# Reshaping a minibinder for the phosphocarrier protein HPr

The target was the phosphocarrier protein HPr from Corynebacterium.

Target sequence: MASKTVKVGSTVGLHARPATVIADAAGEYDDEILLTLVGGDDDDETDAASSLMIMAMGAEFGDEVVVTSDNAEAVEAIAALIAKNLDDE

Starting binder: SRRRRRRRIRREIRDFPEASRRVNRRIRRYRRQGRPPGAIARLRETRRRVREAHAFLREELRRL

Backbone model:
Amino acid sequence: MASKTVKVGSTVGLHARPATVIADAAGEYDDEILLTLVGGDDDDETDAASSLMIMAMGAEFGDEVVVTSDNAEAVEAIAALIAKNLDDE
Amino acid sequence: SRRRRRRRIRREIRDFPEASRRVNRRIRRYRRQGRPPGAIARLRETRRRVREAHAFLREELRRL
């Protein structure tokens, strides 16, 4: 079990386009990848492969998100995407 | 491939009820807490965007 905390780098937050990019990348892994918004609702874990669930998290620029998975490579890859500014891609 | 795209879209659509419940729950919490109108407005915008994404995915699935 690996985890990493990162700040959201997309200036518009994790809305449609950043959420889709993250979900597409996470979906390529067989391992479960979970996101948790720091300061969010208790017990809410978000499937990183679901763009709708990512959007529902309501994560904005600068918010902290914890990425958790049994696959440490996936944790690093998804955390890096969350930290990037994905708005214009 | 078209098959992979259909599978992904179906998975996304299945998540809408839970995504919607979570946003609505947070809106209710913010109201109880007396959070500023701007914070509640951002959550309503989030709710609208999730609904729009869901509708878009359903239309795409119909066309595949």

Every structure and binding outcome here was computed, with no affinity measurement behind it.

## The first helix against HPr's S50 to A56

The first step, E12L/A19L, ranked far lower than the starting design. The binder's E12 had hydrogen-bonded to HPr's S51 and the backbone of S51 and L52, whereas leucine found no lasting partner. L19 kept alanine's contact with the target's L52 but traded M53 for A56. The binder also shifted, breaking the salt bridge from its R8 to HPr's D24.

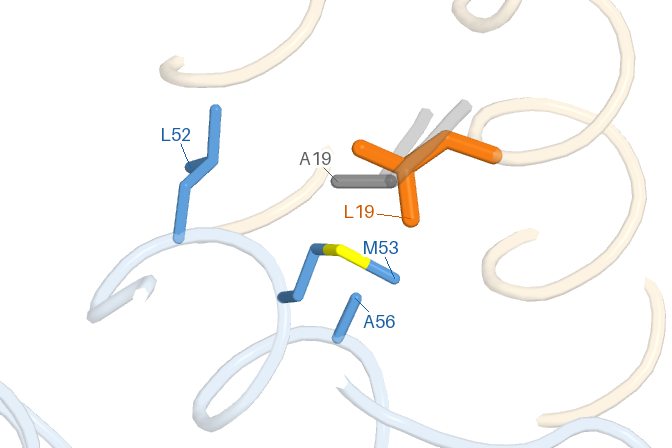
A19L beside HPr's L52, M53 and A56, with the old side chain in gray, the new one in orange and target residues in blue. Throughout, dashed lines are the polar contacts of just the one model drawn; the description keeps to bonds found in a majority of the models.

R11V/E12F came out far behind in the prediction. Valine gave up only a faint contact with HPr's A49, while phenylalanine leaned on the target's L52 in place of glutamate's hydrogen bonds. A nonpolar ring cannot reproduce those bonds, a plausible cause of the drop, although the two changes were not separated.

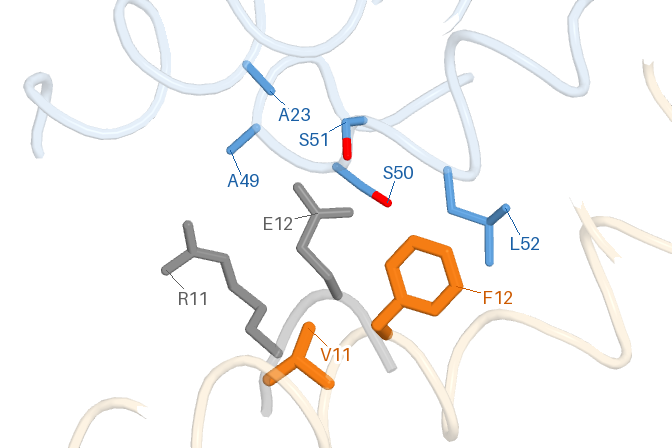
R11V/E12F near HPr's A49, S50, S51 and L52.

V23W made a much poorer predicted binder. Valine had rested against HPr's A56, and with tryptophan the binder could not be placed reliably. The space probably cannot accommodate so large a ring.

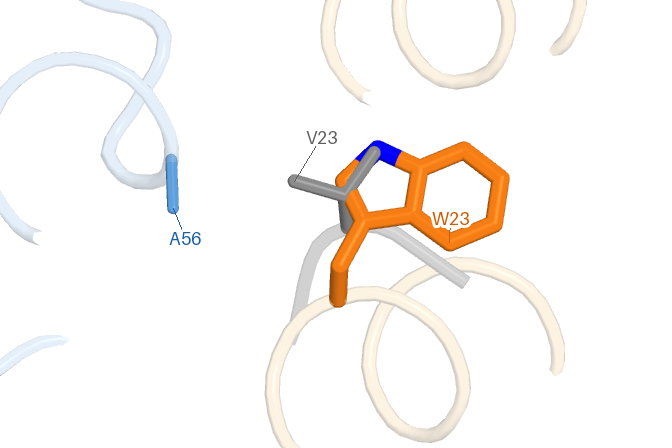
V23W with HPr's A56.

## Around HPr's M55, A56 and M57

With R25K/V50R, the design ranked far lower. Lysine lost R25's salt bridge to HPr's D44, and position 50, on the binder's second helix, left the target's M55 and A56 for L52 as the binder moved. A long, charged side chain likely suits this nonpolar patch poorly, though either change could have contributed.

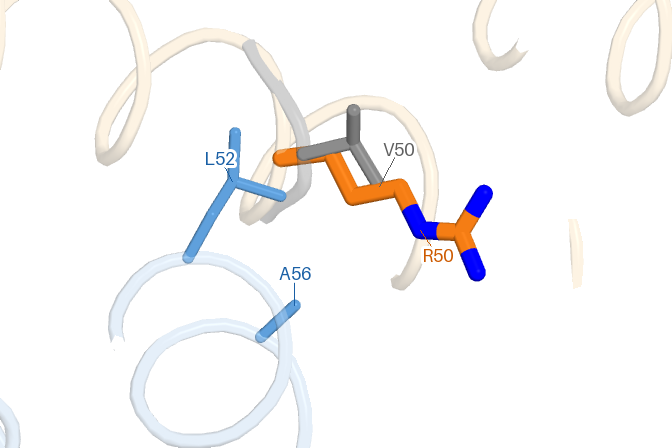
V50R near HPr's L52 and A56, with the old binder laid onto the new pose.

V50A alone also fell far behind in the prediction. Where valine had nestled against HPr's M55 and A56, alanine only grazed L52. Removing two methyl groups apparently left the patch underfilled.

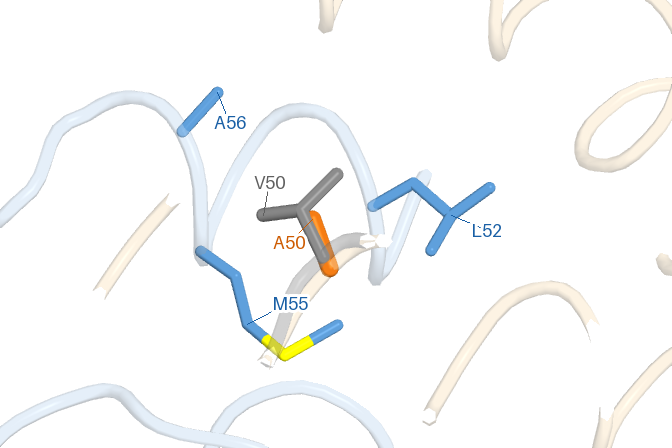
V50A among HPr's L52, M55 and A56.

R26M ranked lower, so the starting design remained the current lead. Methionine lay against HPr's M57 but could not donate arginine's hydrogen bond to its backbone. The salt bridge between the binder's R29 and the target's D41 also disappeared, and the new contact seemingly did not compensate.

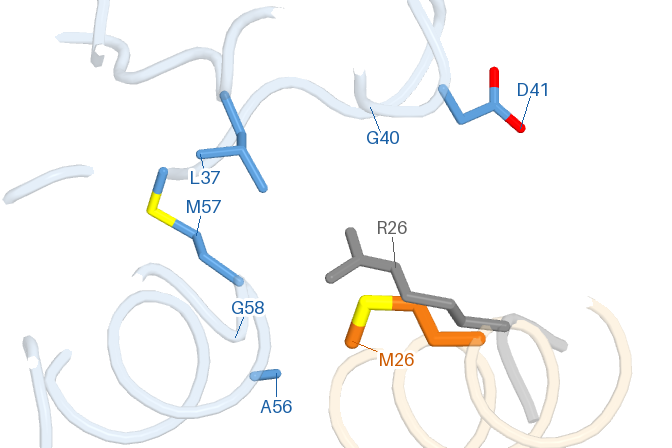
R26M near HPr's D41, A56, M57 and G58.

## The second helix beside HPr's H15 and M55

R49A/L57F was a better predicted binder and became the current lead. Arginine had lain against HPr's H15, while alanine just brushed M55. Phenylalanine kept leucine's contact with the target's L52, perhaps covering it more fully, and the binder's R26 gained a hydrogen bond to the backbone of HPr's A56. Neither change can take sole credit.

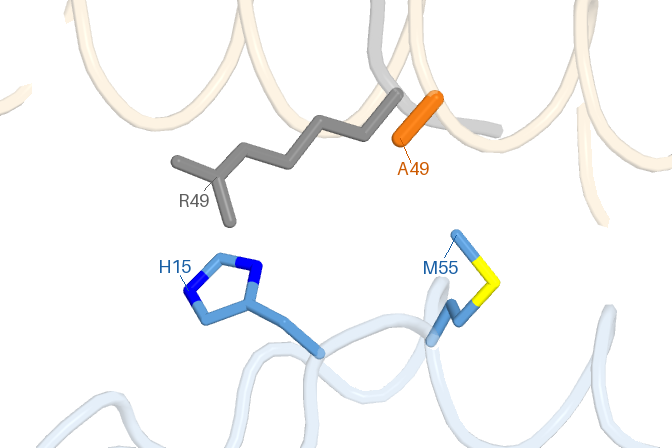
R49A beside HPr's H15 and M55.

The next step, T46I on the binder, ranked higher and was carried forward. Threonine had only skimmed HPr's M55; isoleucine lightly touched H15, M55, A56, G58 and E60. The binder's R42 also gained a hydrogen bond to the backbone of the target's V12, so a larger nonpolar side chain may have helped seat this end of the helix.

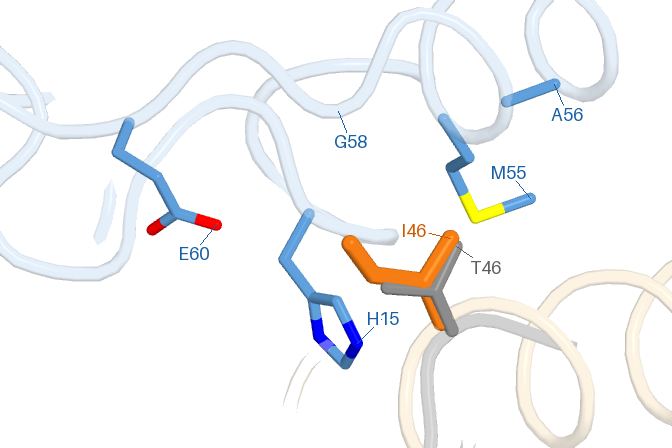
T46I among HPr's H15, M55, A56, G58 and E60.

The binder change A49S left the ranking about level and was not kept. In the current lead, alanine had settled against HPr's H15, whereas serine only grazed H15 and M55. Its hydroxyl found no hydrogen-bonding partner on the target, which may explain the lack of benefit.

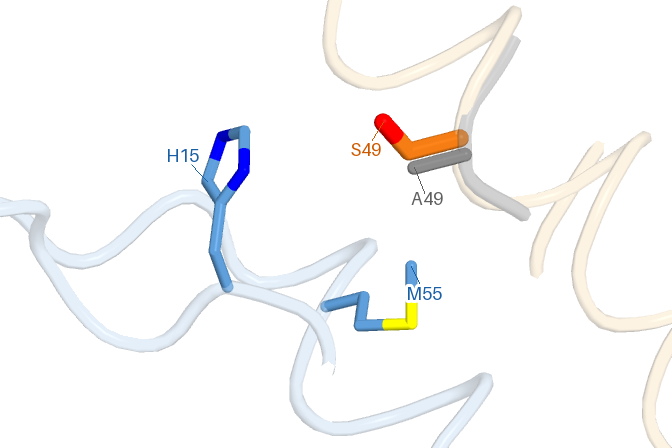
A49S beside HPr's H15 and M55.

R4K/V50I came out roughly even with the current lead, which stayed in place. Lysine formed a salt bridge with HPr's E28, which arginine had scarcely reached, and isoleucine added the target's A56 to valine's contact with M55. Position 50 seemed to tolerate another branched hydrophobe, but the added contacts brought no clear predicted gain.

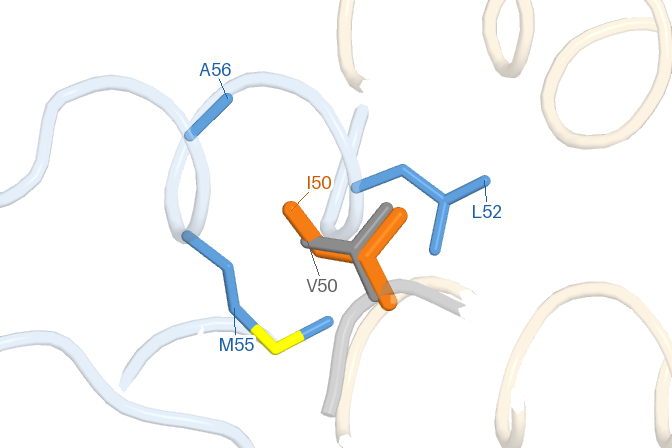
V50I against HPr's L52, M55 and A56.

## HPr's serine pair and the neighboring nonpolar patch

E12H ranked lower. Histidine still sat against HPr's S50 and S51, but lost glutamate's hydrogen bonds to both serines and to the backbone of S51 and L52. A target helix begins here, and exposed backbone NH groups at a helix start often favor a negatively charged acceptor. Simply occupying the site appeared insufficient.

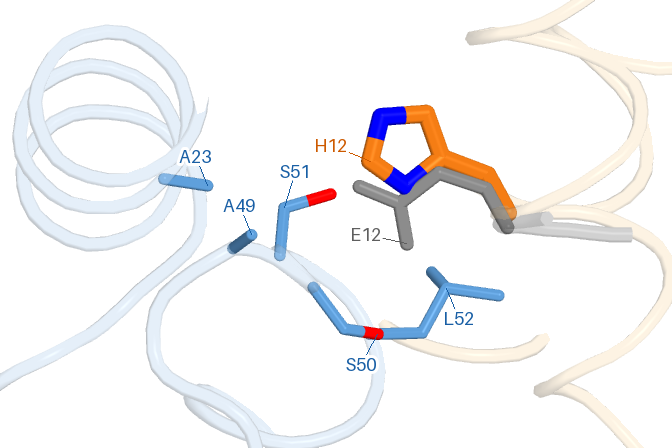
E12H at HPr's S50, S51 and L52.

V50A, now tried on the current lead, again gave a much poorer predicted binder. Valine's firm contact with HPr's M55 became glancing touches on L52 and M55, and the binder's R42 lost its bond to the backbone of the target's V12. The remodeled second helix apparently still needed bulk here.

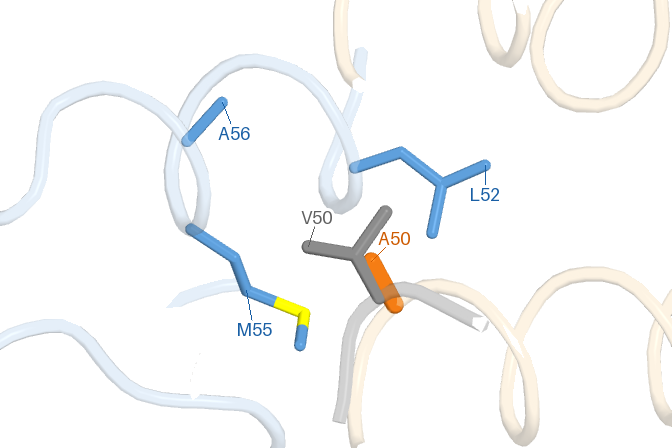
V50A near HPr's L52, M55 and A56.

## Along HPr's acidic loop

R4K/D15A/R26L came out ahead in the prediction and became the current lead. K4 formed a salt bridge with HPr's E28. A15 gave up a hydrogen bond to the target's S50 but stayed against M53 and removed a negative charge close to D47. L26 exchanged a salt bridge to HPr's D41 and a backbone bond to M57 for light contacts with A56, M57 and G58.

Relief of charge repulsion is an attractive explanation, since R4K had appeared in a neutral pair and replacing R26 with methionine had hurt. However, D15A was never tried alone.

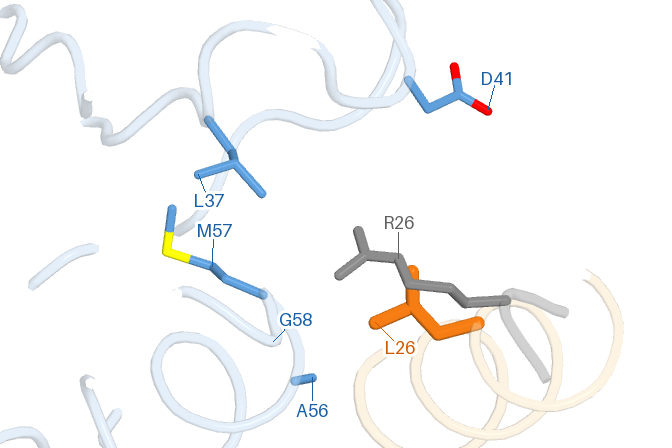
R26L near HPr's D41, A56, M57 and G58.

R22Y ranked far lower. Arginine had formed a salt bridge with HPr's D44, hydrogen-bonded to its T46 and the backbone of E45, and rested on M53. Tyrosine touched the target's D44, A56 and M57 but made none of those polar links. This acidic loop likely rewards arginine's positive charge and multiple hydrogen-bond donors.

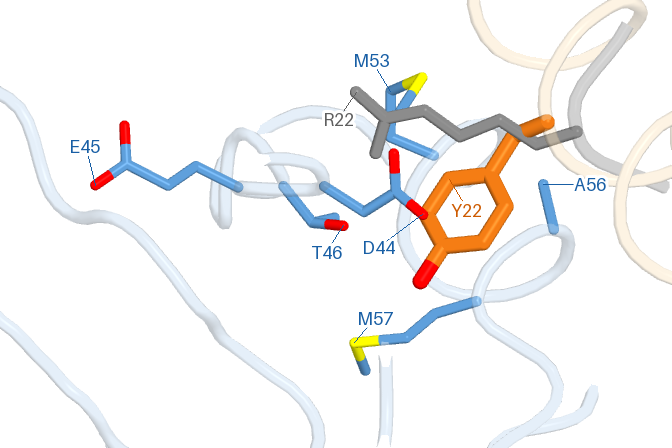
R22Y among HPr's D44, E45, T46, M53, A56 and M57.

## HPr's serines and the rim of the interface

R11I/E12N/A53W finished far behind in the prediction. Isoleucine lay against HPr's S50, losing R11's salt bridge to D47. Asparagine kept hydrogen bonds to the target's S50 and the backbone of S51 and L52, but not to the S51 side chain. Tryptophan pressed against HPr's M55, which alanine had only brushed. The lost charges, the added bulk or both could have been responsible.

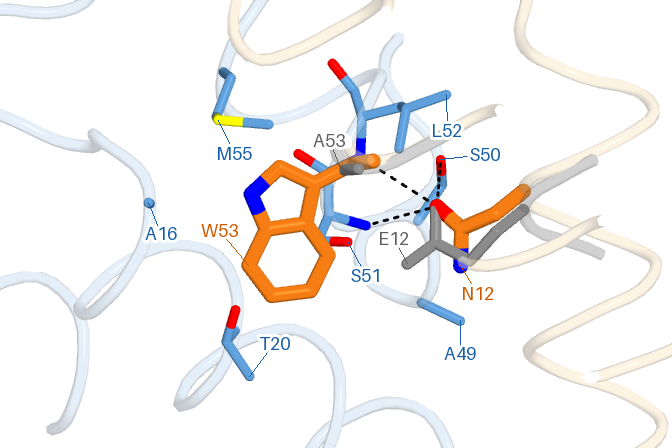
E12N and A53W with HPr's S50, S51, L52 and M55.

E12N/H54A was a poorer predicted binder than the current lead. Asparagine preserved the hydrogen bonds to HPr's serines and backbone, and position 54 only skimmed the target's L52 before and after. The contacts do not readily explain the drop, though a neutral amide may bond more weakly here than a carboxylate.

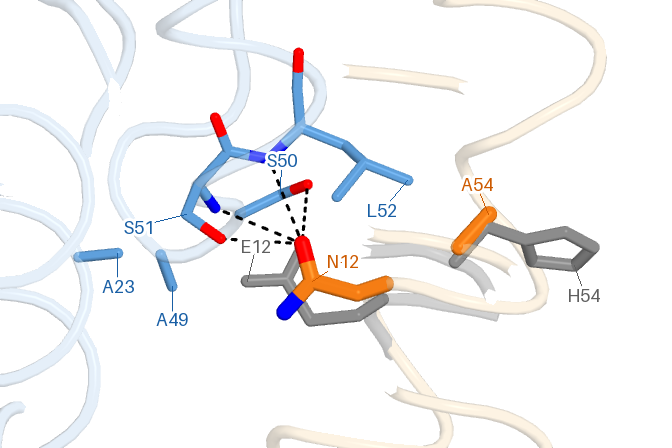
E12N/H54A with HPr's S50, S51 and L52.

Y30A made no appreciable difference to the ranking and was not carried forward. Tyrosine had only just reached HPr's E60, and alanine had no consistent contact, suggesting that the ring contributed little.

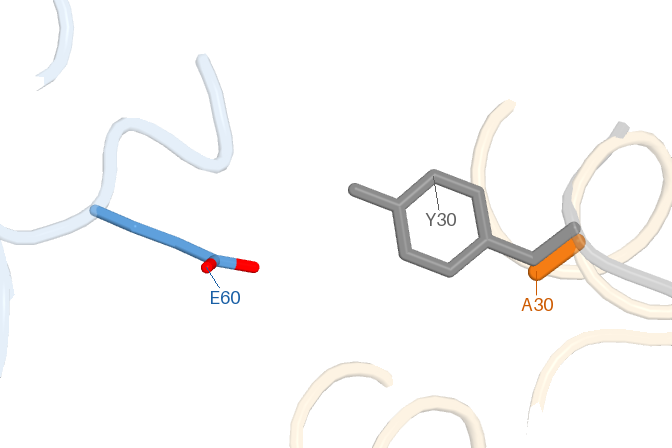
Y30A with HPr's E60.

R11Q/A49R ranked lower. Glutamine lost both the salt bridge to HPr's D47 and the contact with HPr's A49, while the arginine restored at binder position 49 merely grazed the target's A16 and M55. Losing the charge pair is a plausible cause, but the arginine may have contributed too.

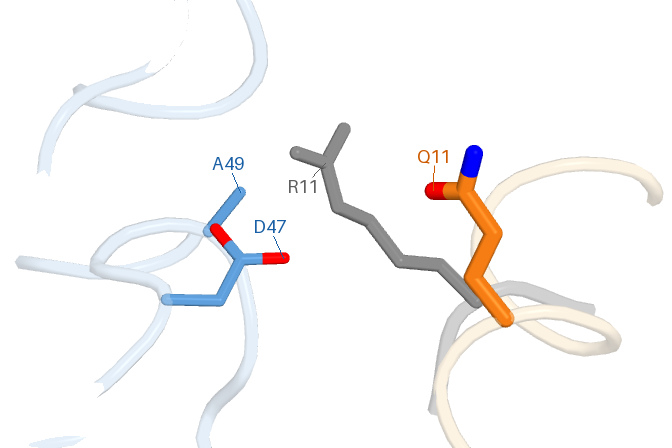
R11Q beside HPr's D47 and A49.

## The interface as a whole

The best design carried R4K/D15A/R26L/T46I/R49A/L57F. It ranked far higher than the start, and its interface was predicted with confidence.

Final binder: SRRKRRRRIRREIRAFPEASRRVNRLIRRYRRQGRPPGAIARLREIRRAVREAHAFFREELRRL

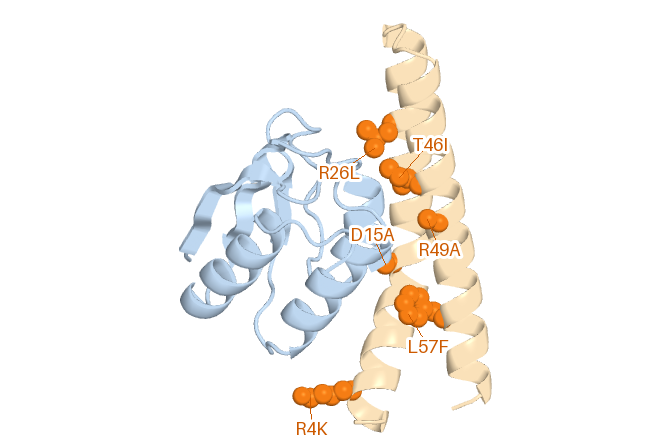
The final complex, with HPr in pale blue, the binder in pale orange and side chains that differ from the start as orange spheres.

The predictions favor a binder that covers HPr's L52, M53, M55 and A56 with nonpolar side chains of suitable size. Binder position 50 wants valine or perhaps isoleucine, and position 23 suits valine far better than tryptophan. The binder's A15, F16, A19, I46 and F57 complete this surface, with a small residue sufficient at 49.

Around that patch, the predictions favor glutamate at binder position 12 for HPr's serines and helix backbone, and arginine at 22 for its D44 loop. The binder's K4, R8, R11, R25 and R42 pair with the target's E28, D24, D47, D44 and E60, respectively, though their individual contributions were not isolated.

The changes to avoid, by these predictions, are replacing E12 or R22 with neutral side chains, shrinking position 50 and crowding position 23. It is probably also best to keep charge out of position 50 and acidic side chains away from HPr's D47.